# A minibinder for a Paenibacillus carrier domain

An exposed isoleucine, flanked by a methionine and several acidic side chains, marks the site on the target, a carrier domain-containing protein from Paenibacillus. The binder has 94 residues and meets the site with its second and third helices. All structures and binding outcomes here are predictions from modelled interfaces, not measurements.

Target sequence: MNQTAMEAVIIEHVKQILPQQIEIEPTTKLLETGIDSMSFIRLVVLLEEAFNIVIEDEEILLENFTSVETIRNLIQKCLDSKQ

Starting binder: SEIERLRAEVEGLEGASSETDLRMAKESRVRIIKAALKRVRRALTILPGLRAAGASEAEIRRAERELEPERAQLGDLFDRIQATIDRIEAELAA

Each variant is made from the reference, the best design so far, and compared with it. Swaps are always in the binder.

## Helix 2 and the target surface from Ile41 to Leu62

R29V replaces an arginine that rests against target Leu62. The result is a predicted loss. The model cannot place this variant reliably, but valine may be too short to reach the leucine.

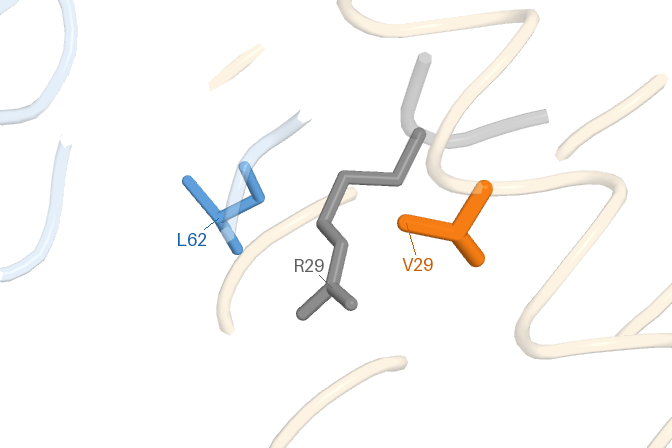
R29V laid onto the earlier design's pose, with the old side chain gray, the new one orange and target Leu62 blue. Throughout, dashed lines are the polar contacts of just the one model drawn; the text goes by what most predictions agree on, which may be fewer bonds.

L37K changes a leucine lying against target Ile41, Val44 and Ile60. Predicted affinity is far higher, and the variant becomes the reference. The lysine touches target Val45 and Ile60, forms salt bridges with Glu48 and Asp57, and hydrogen-bonds to the Ile55 backbone, a bond that binder Arg41 gives up. Binder Val30 also gains contact with target Glu58. Lysine probably fits because its carbon chain covers nonpolar surface while its charged tip reaches a cluster of oxygens.

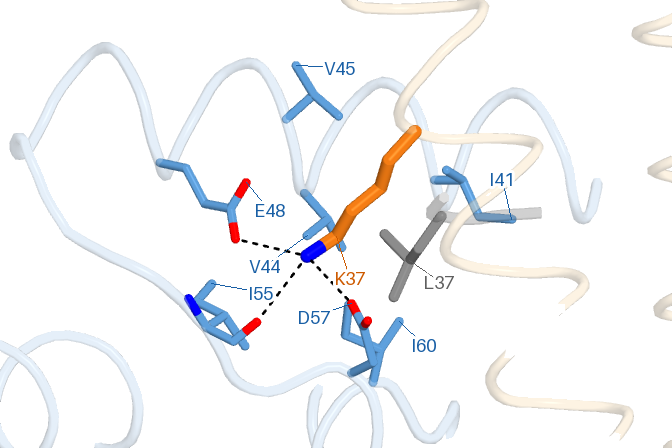
L37K among target Ile41, Val44, Val45, Glu48, Ile55, Asp57 and Ile60.

K37I swaps out that lysine, while D79L replaces a helix 3 aspartate hydrogen-bonded to target Ser37. By the model, this variant is far less likely to bind, and its pose is uncertain. Neither new side chain can make the old polar bonds, though the cost cannot be divided between them.

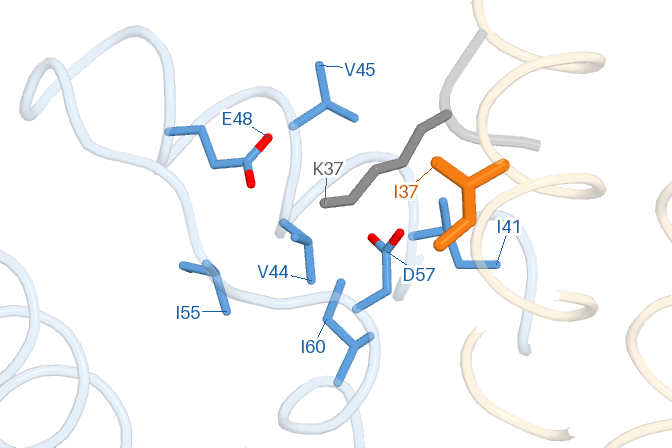
K37I laid onto the earlier design's pose, near target Val45, Glu48, Ile55, Asp57 and Ile60.

K34R alters a lysine that leans on target Asp57. Predicted affinity is about the same, so the swap is not kept. The arginine makes a salt bridge with that aspartate, perhaps worth little where water competes for both charges.

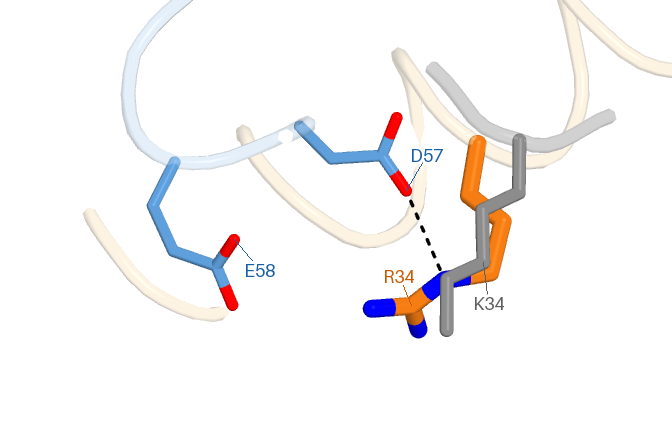
K34R beside target Asp57 and Glu58.

V40F and L44M change a valine touching target Arg42 and Val45 and a leucine touching target Val45 and Leu46. The prediction hardly moves, and the reference stays. The phenylalanine adds target Met38 and Ile41, while the methionine trades target Leu46 for Glu49. The wider coverage brings no evident net benefit.

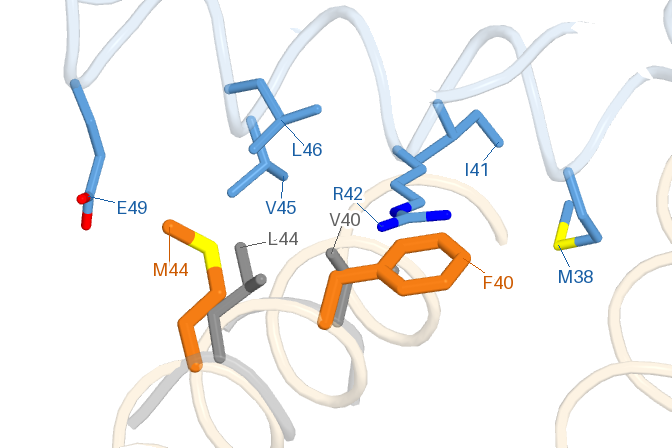
V40F and L44M with target Met38, Ile41, Arg42, Val45, Leu46 and Glu49.

## Both helices, around target Ser37 and Asp57

F78N replaces a helix 3 phenylalanine that sits against target Ser37. Predicted affinity is lower. The asparagine hydrogen-bonds to the serine, and binder Arg29 gains a bond to the backbone of target Ile60, but these apparently do not make up for the ring's nonpolar bulk.

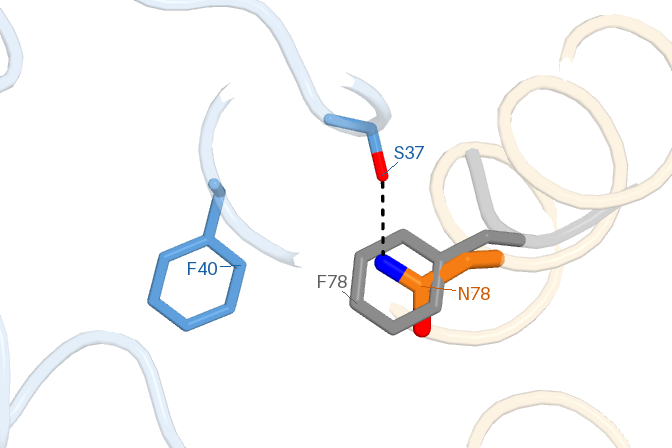
F78N near target Ser37 and Phe40.

K37Y puts tyrosine in place of the lysine that bridges target Glu48 and Asp57. A large predicted loss follows, with no dependable pose. A rigid, neutral ring presumably cannot serve both acids as a flexible, charged chain does.

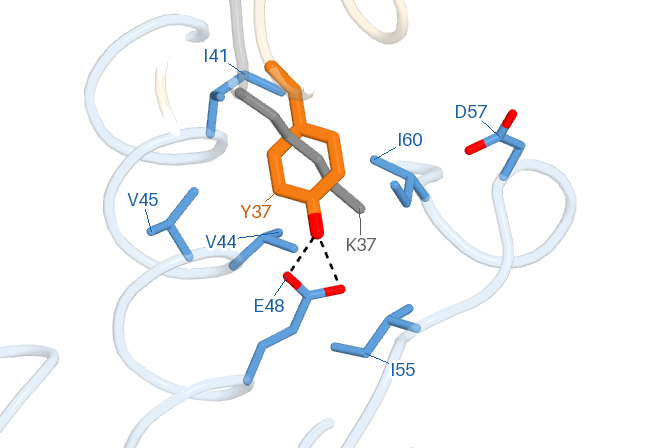
K37Y with target Val45, Glu48, Ile55, Asp57 and Ile60.

V30T changes a valine touching target Glu58, and I33Y an isoleucine touching target Asp57 and Ile60. The variant is about as likely to bind, by the model, and is set aside. The threonine hydrogen-bonds to target Asp57, and the tyrosine extends to target Ile41, Ile55 and Glu56, bonding to the Ile55 backbone. However, target Asp57 loses its contact with binder Lys34 and its salt bridge with binder Lys37, so gains and losses may cancel.

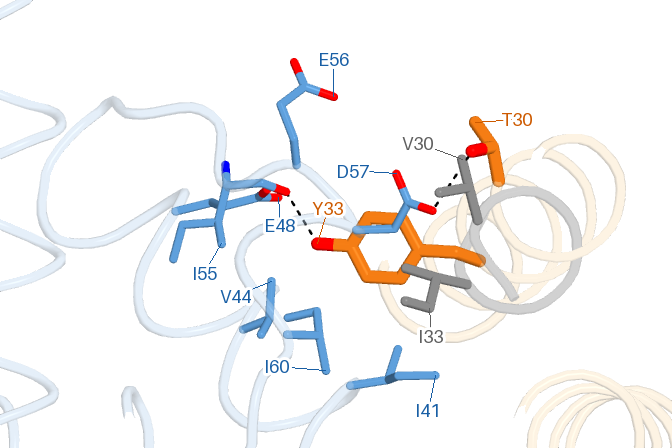
I33Y and V30T among target Ile41, Ile55, Glu56, Asp57 and Ile60.

G75P replaces a helix 3 glycine that only grazes target Ser37 and Met38. The model rates this variant less likely to bind. The proline meets target Met38, but binder Arg71 loses its contact there. Proline also lacks a backbone amide hydrogen and may distort the helix.

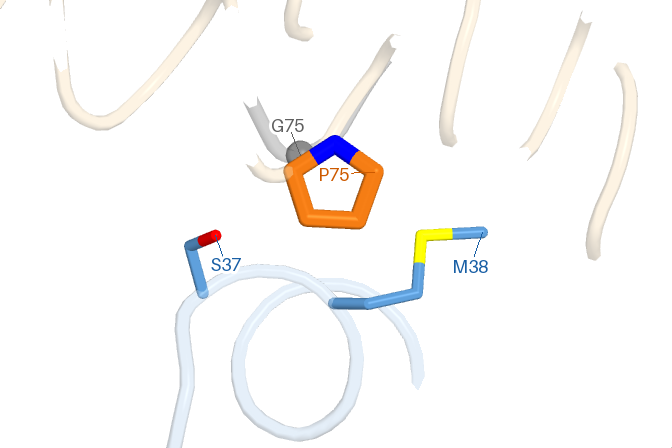
G75P next to target Ser37 and Met38.

K37M exchanges the lysine bonded to target Glu48, Asp57 and Ile55 for a side chain of similar shape. Predicted affinity falls sharply, and no reliable pose emerges. Since methionine retains a flexible nonpolar chain, the missing charged tip is the likely cause.

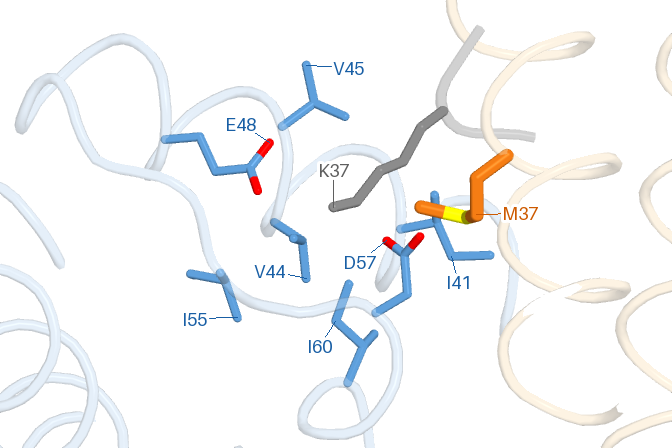
K37M laid onto the earlier design's pose, near target Val45, Glu48, Ile55, Asp57 and Ile60.

I33R and G75D replace the isoleucine against target Asp57 and Ile60 and the glycine close to target Ser37 and Met38. Together they give a large predicted loss, and the model finds no convincing placement. Either charge could be costly to bury beside nonpolar surface, but neither is tested alone.

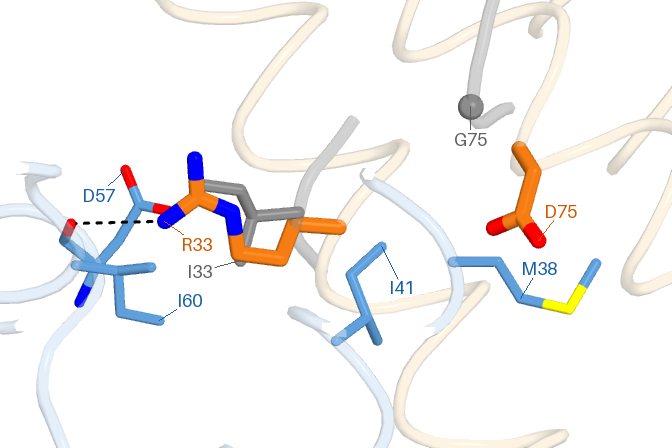
I33R and G75D with target Met38, Ile41, Asp57 and Ile60.

## Target Met38 and the acidic rim

R39F changes a helix 2 arginine that has no lasting contact with the target. This brings a predicted gain and is carried forward in the new reference. The ring settles against target Met38, as does binder Leu74, and binder Arg71 gains a salt bridge with target Asp36. A fuller nonpolar enclosure of the methionine plausibly accounts for the gain.

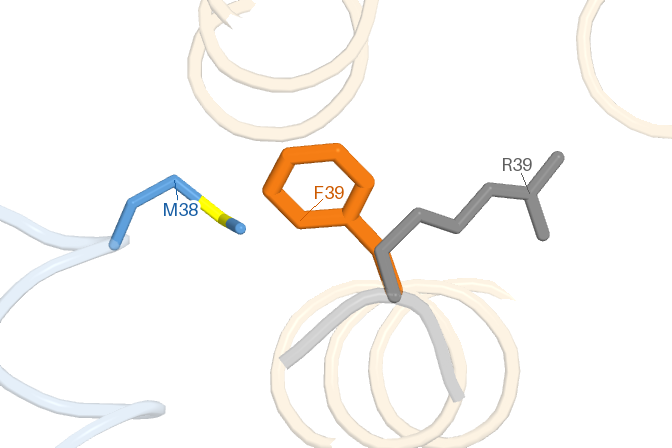
R39F beside target Met38.

V30H and D79Q alter the valine on target Glu58 and the aspartate bonded to target Ser37. Predicted affinity stays level, and neither is kept. The histidine hydrogen-bonds to target Asp57, and the glutamine preserves the serine bond. Binder Arg41 pairs with target Glu49, and binder Phe78 reaches target Ile41. Possibly offsetting this, binder Lys37 loses its links to target Ile55, Asp57 and Ile60.

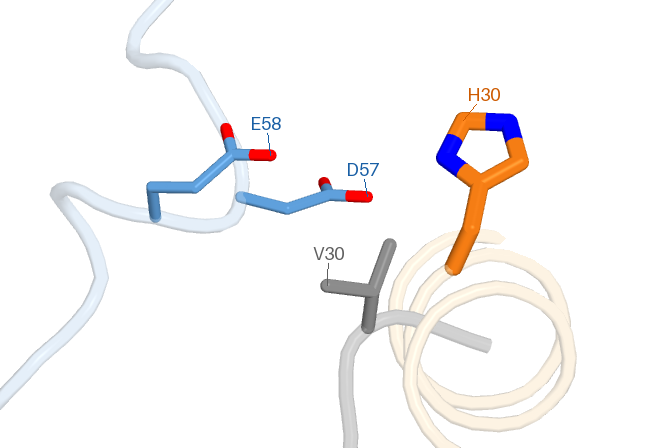
V30H beside target Asp57 and Glu58.

K34R, at the lysine against target Asp57, now comes with A52P, at a helix 2 alanine with no regular target partner. There is no clear predicted gain or loss, so the reference stands. The arginine again bridges to the aspartate, to little apparent effect, and the proline does not engage the target.

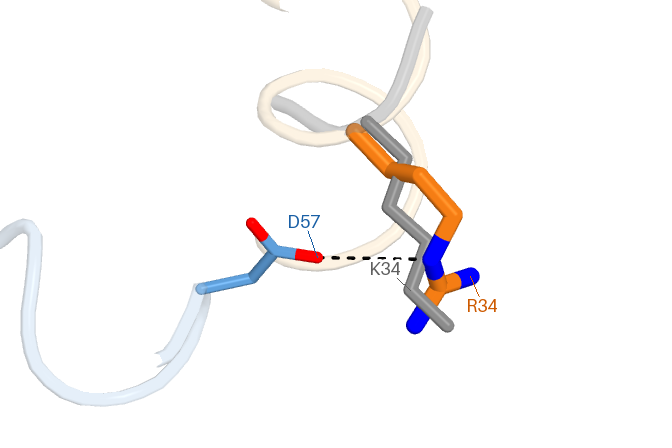
K34R with target Asp57.

I33V trims the isoleucine now touching target Ile41, Asp57 and Ile60, and P48R replaces a helix 2 proline that makes no consistent contact. The variant is more likely to bind, by the model, and both swaps enter the reference. The valine keeps the same partners, the arginine forms a salt bridge with target Glu49, and binder Phe78 gains contact with target Leu62. The new charge pair and the removal of a helical proline are plausible reasons, although neither swap is isolated.

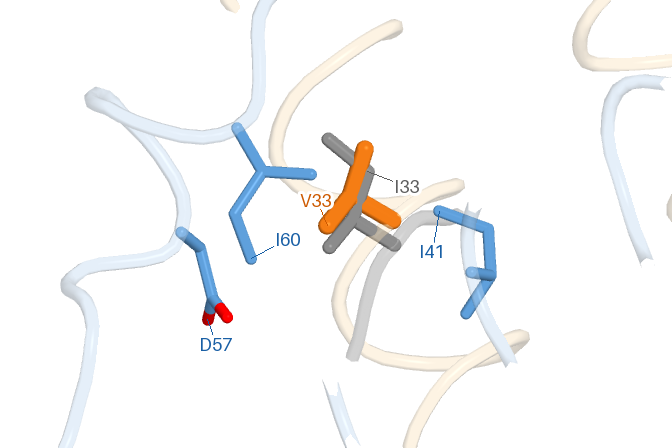
I33V among target Ile41, Asp57 and Ile60.

## Along the target helix from Ser37 to Glu49

L74K replaces a helix 3 leucine resting on target Met38. Predicted binding is essentially unchanged, and leucine stays. The lysine touches the same methionine, probably through its carbon chain.

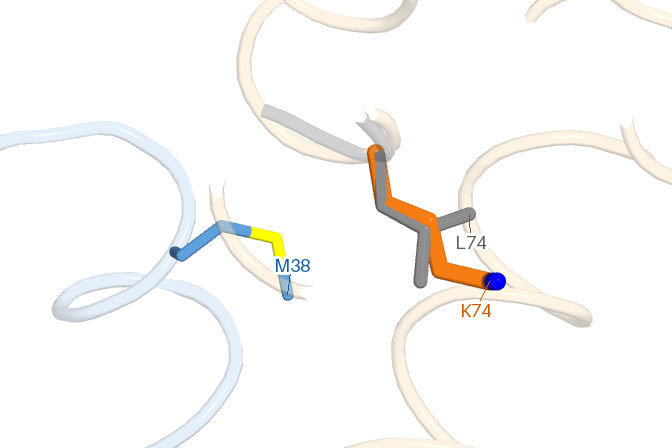
L74K next to target Met38.

L44Q changes a leucine that now only brushes target Arg42, Val45, Leu46 and Glu49. Modelled affinity is much the same, so the swap is dropped. The glutamine hydrogen-bonds to target Glu49, a bond perhaps too exposed to add much.

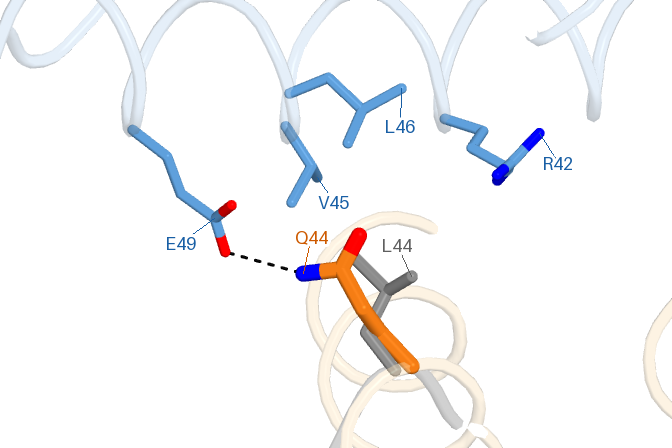
L44Q near target Arg42, Val45, Leu46 and Glu49.

V40F enlarges the valine on target Ile41, Arg42 and Val45, while F78L shrinks the phenylalanine on target Ser37 and Leu62. Predicted affinity holds steady, and the reference is retained. Binder Phe40 adds target Met38 as binder Phe39 loses it, suggesting that the rings compete. The leucine trades target Leu62 for Ile41, and binder Arg29 bonds to the backbone of target Ile60.

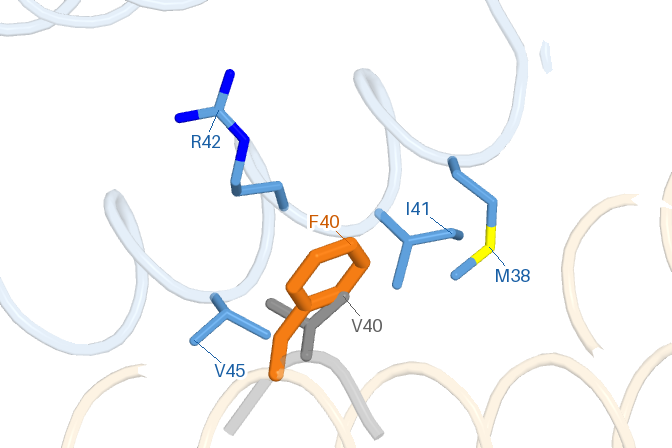
V40F with target Met38, Ile41, Arg42 and Val45.

## The whole interface

The best design carries L37K, R39F, I33V and P48R, and its predicted affinity is far higher than that of the start.

Final binder: SEIERLRAEVEGLEGASSETDLRMAKESRVRIVKAAKKFVRRALTILRGLRAAGASEAEIRRAERELEPERAQLGDLFDRIQATIDRIEAELAA

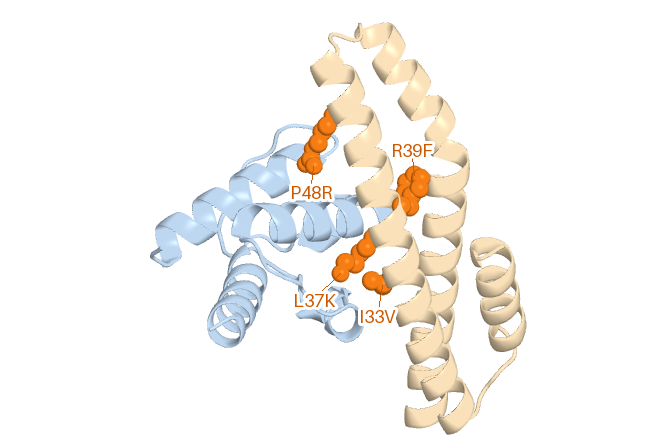
The final complex, with the target pale blue, the binder pale orange and the side chains that differ from the start as orange spheres.

Above all, the predictions favor lysine at binder position 37, crossing target Val45 and Ile60 to reach Glu48, Asp57 and the Ile55 backbone. They also favor phenylalanine at binder position 39 against target Met38, and nonpolar side chains at binder positions 33 and 40 over target Ile41, where valine suffices. Binder position 78 appears to need nonpolar bulk. An arginine at binder position 48, facing target Glu49, is favored at least alongside I33V.

The predictions argue against neutral side chains at binder position 37, valine in place of Arg29, asparagine at 78, proline at 75, and charges introduced together at 33 and 75. Extra polar bonds from binder positions 30, 34 and 44 bring no clear predicted gain in these variants.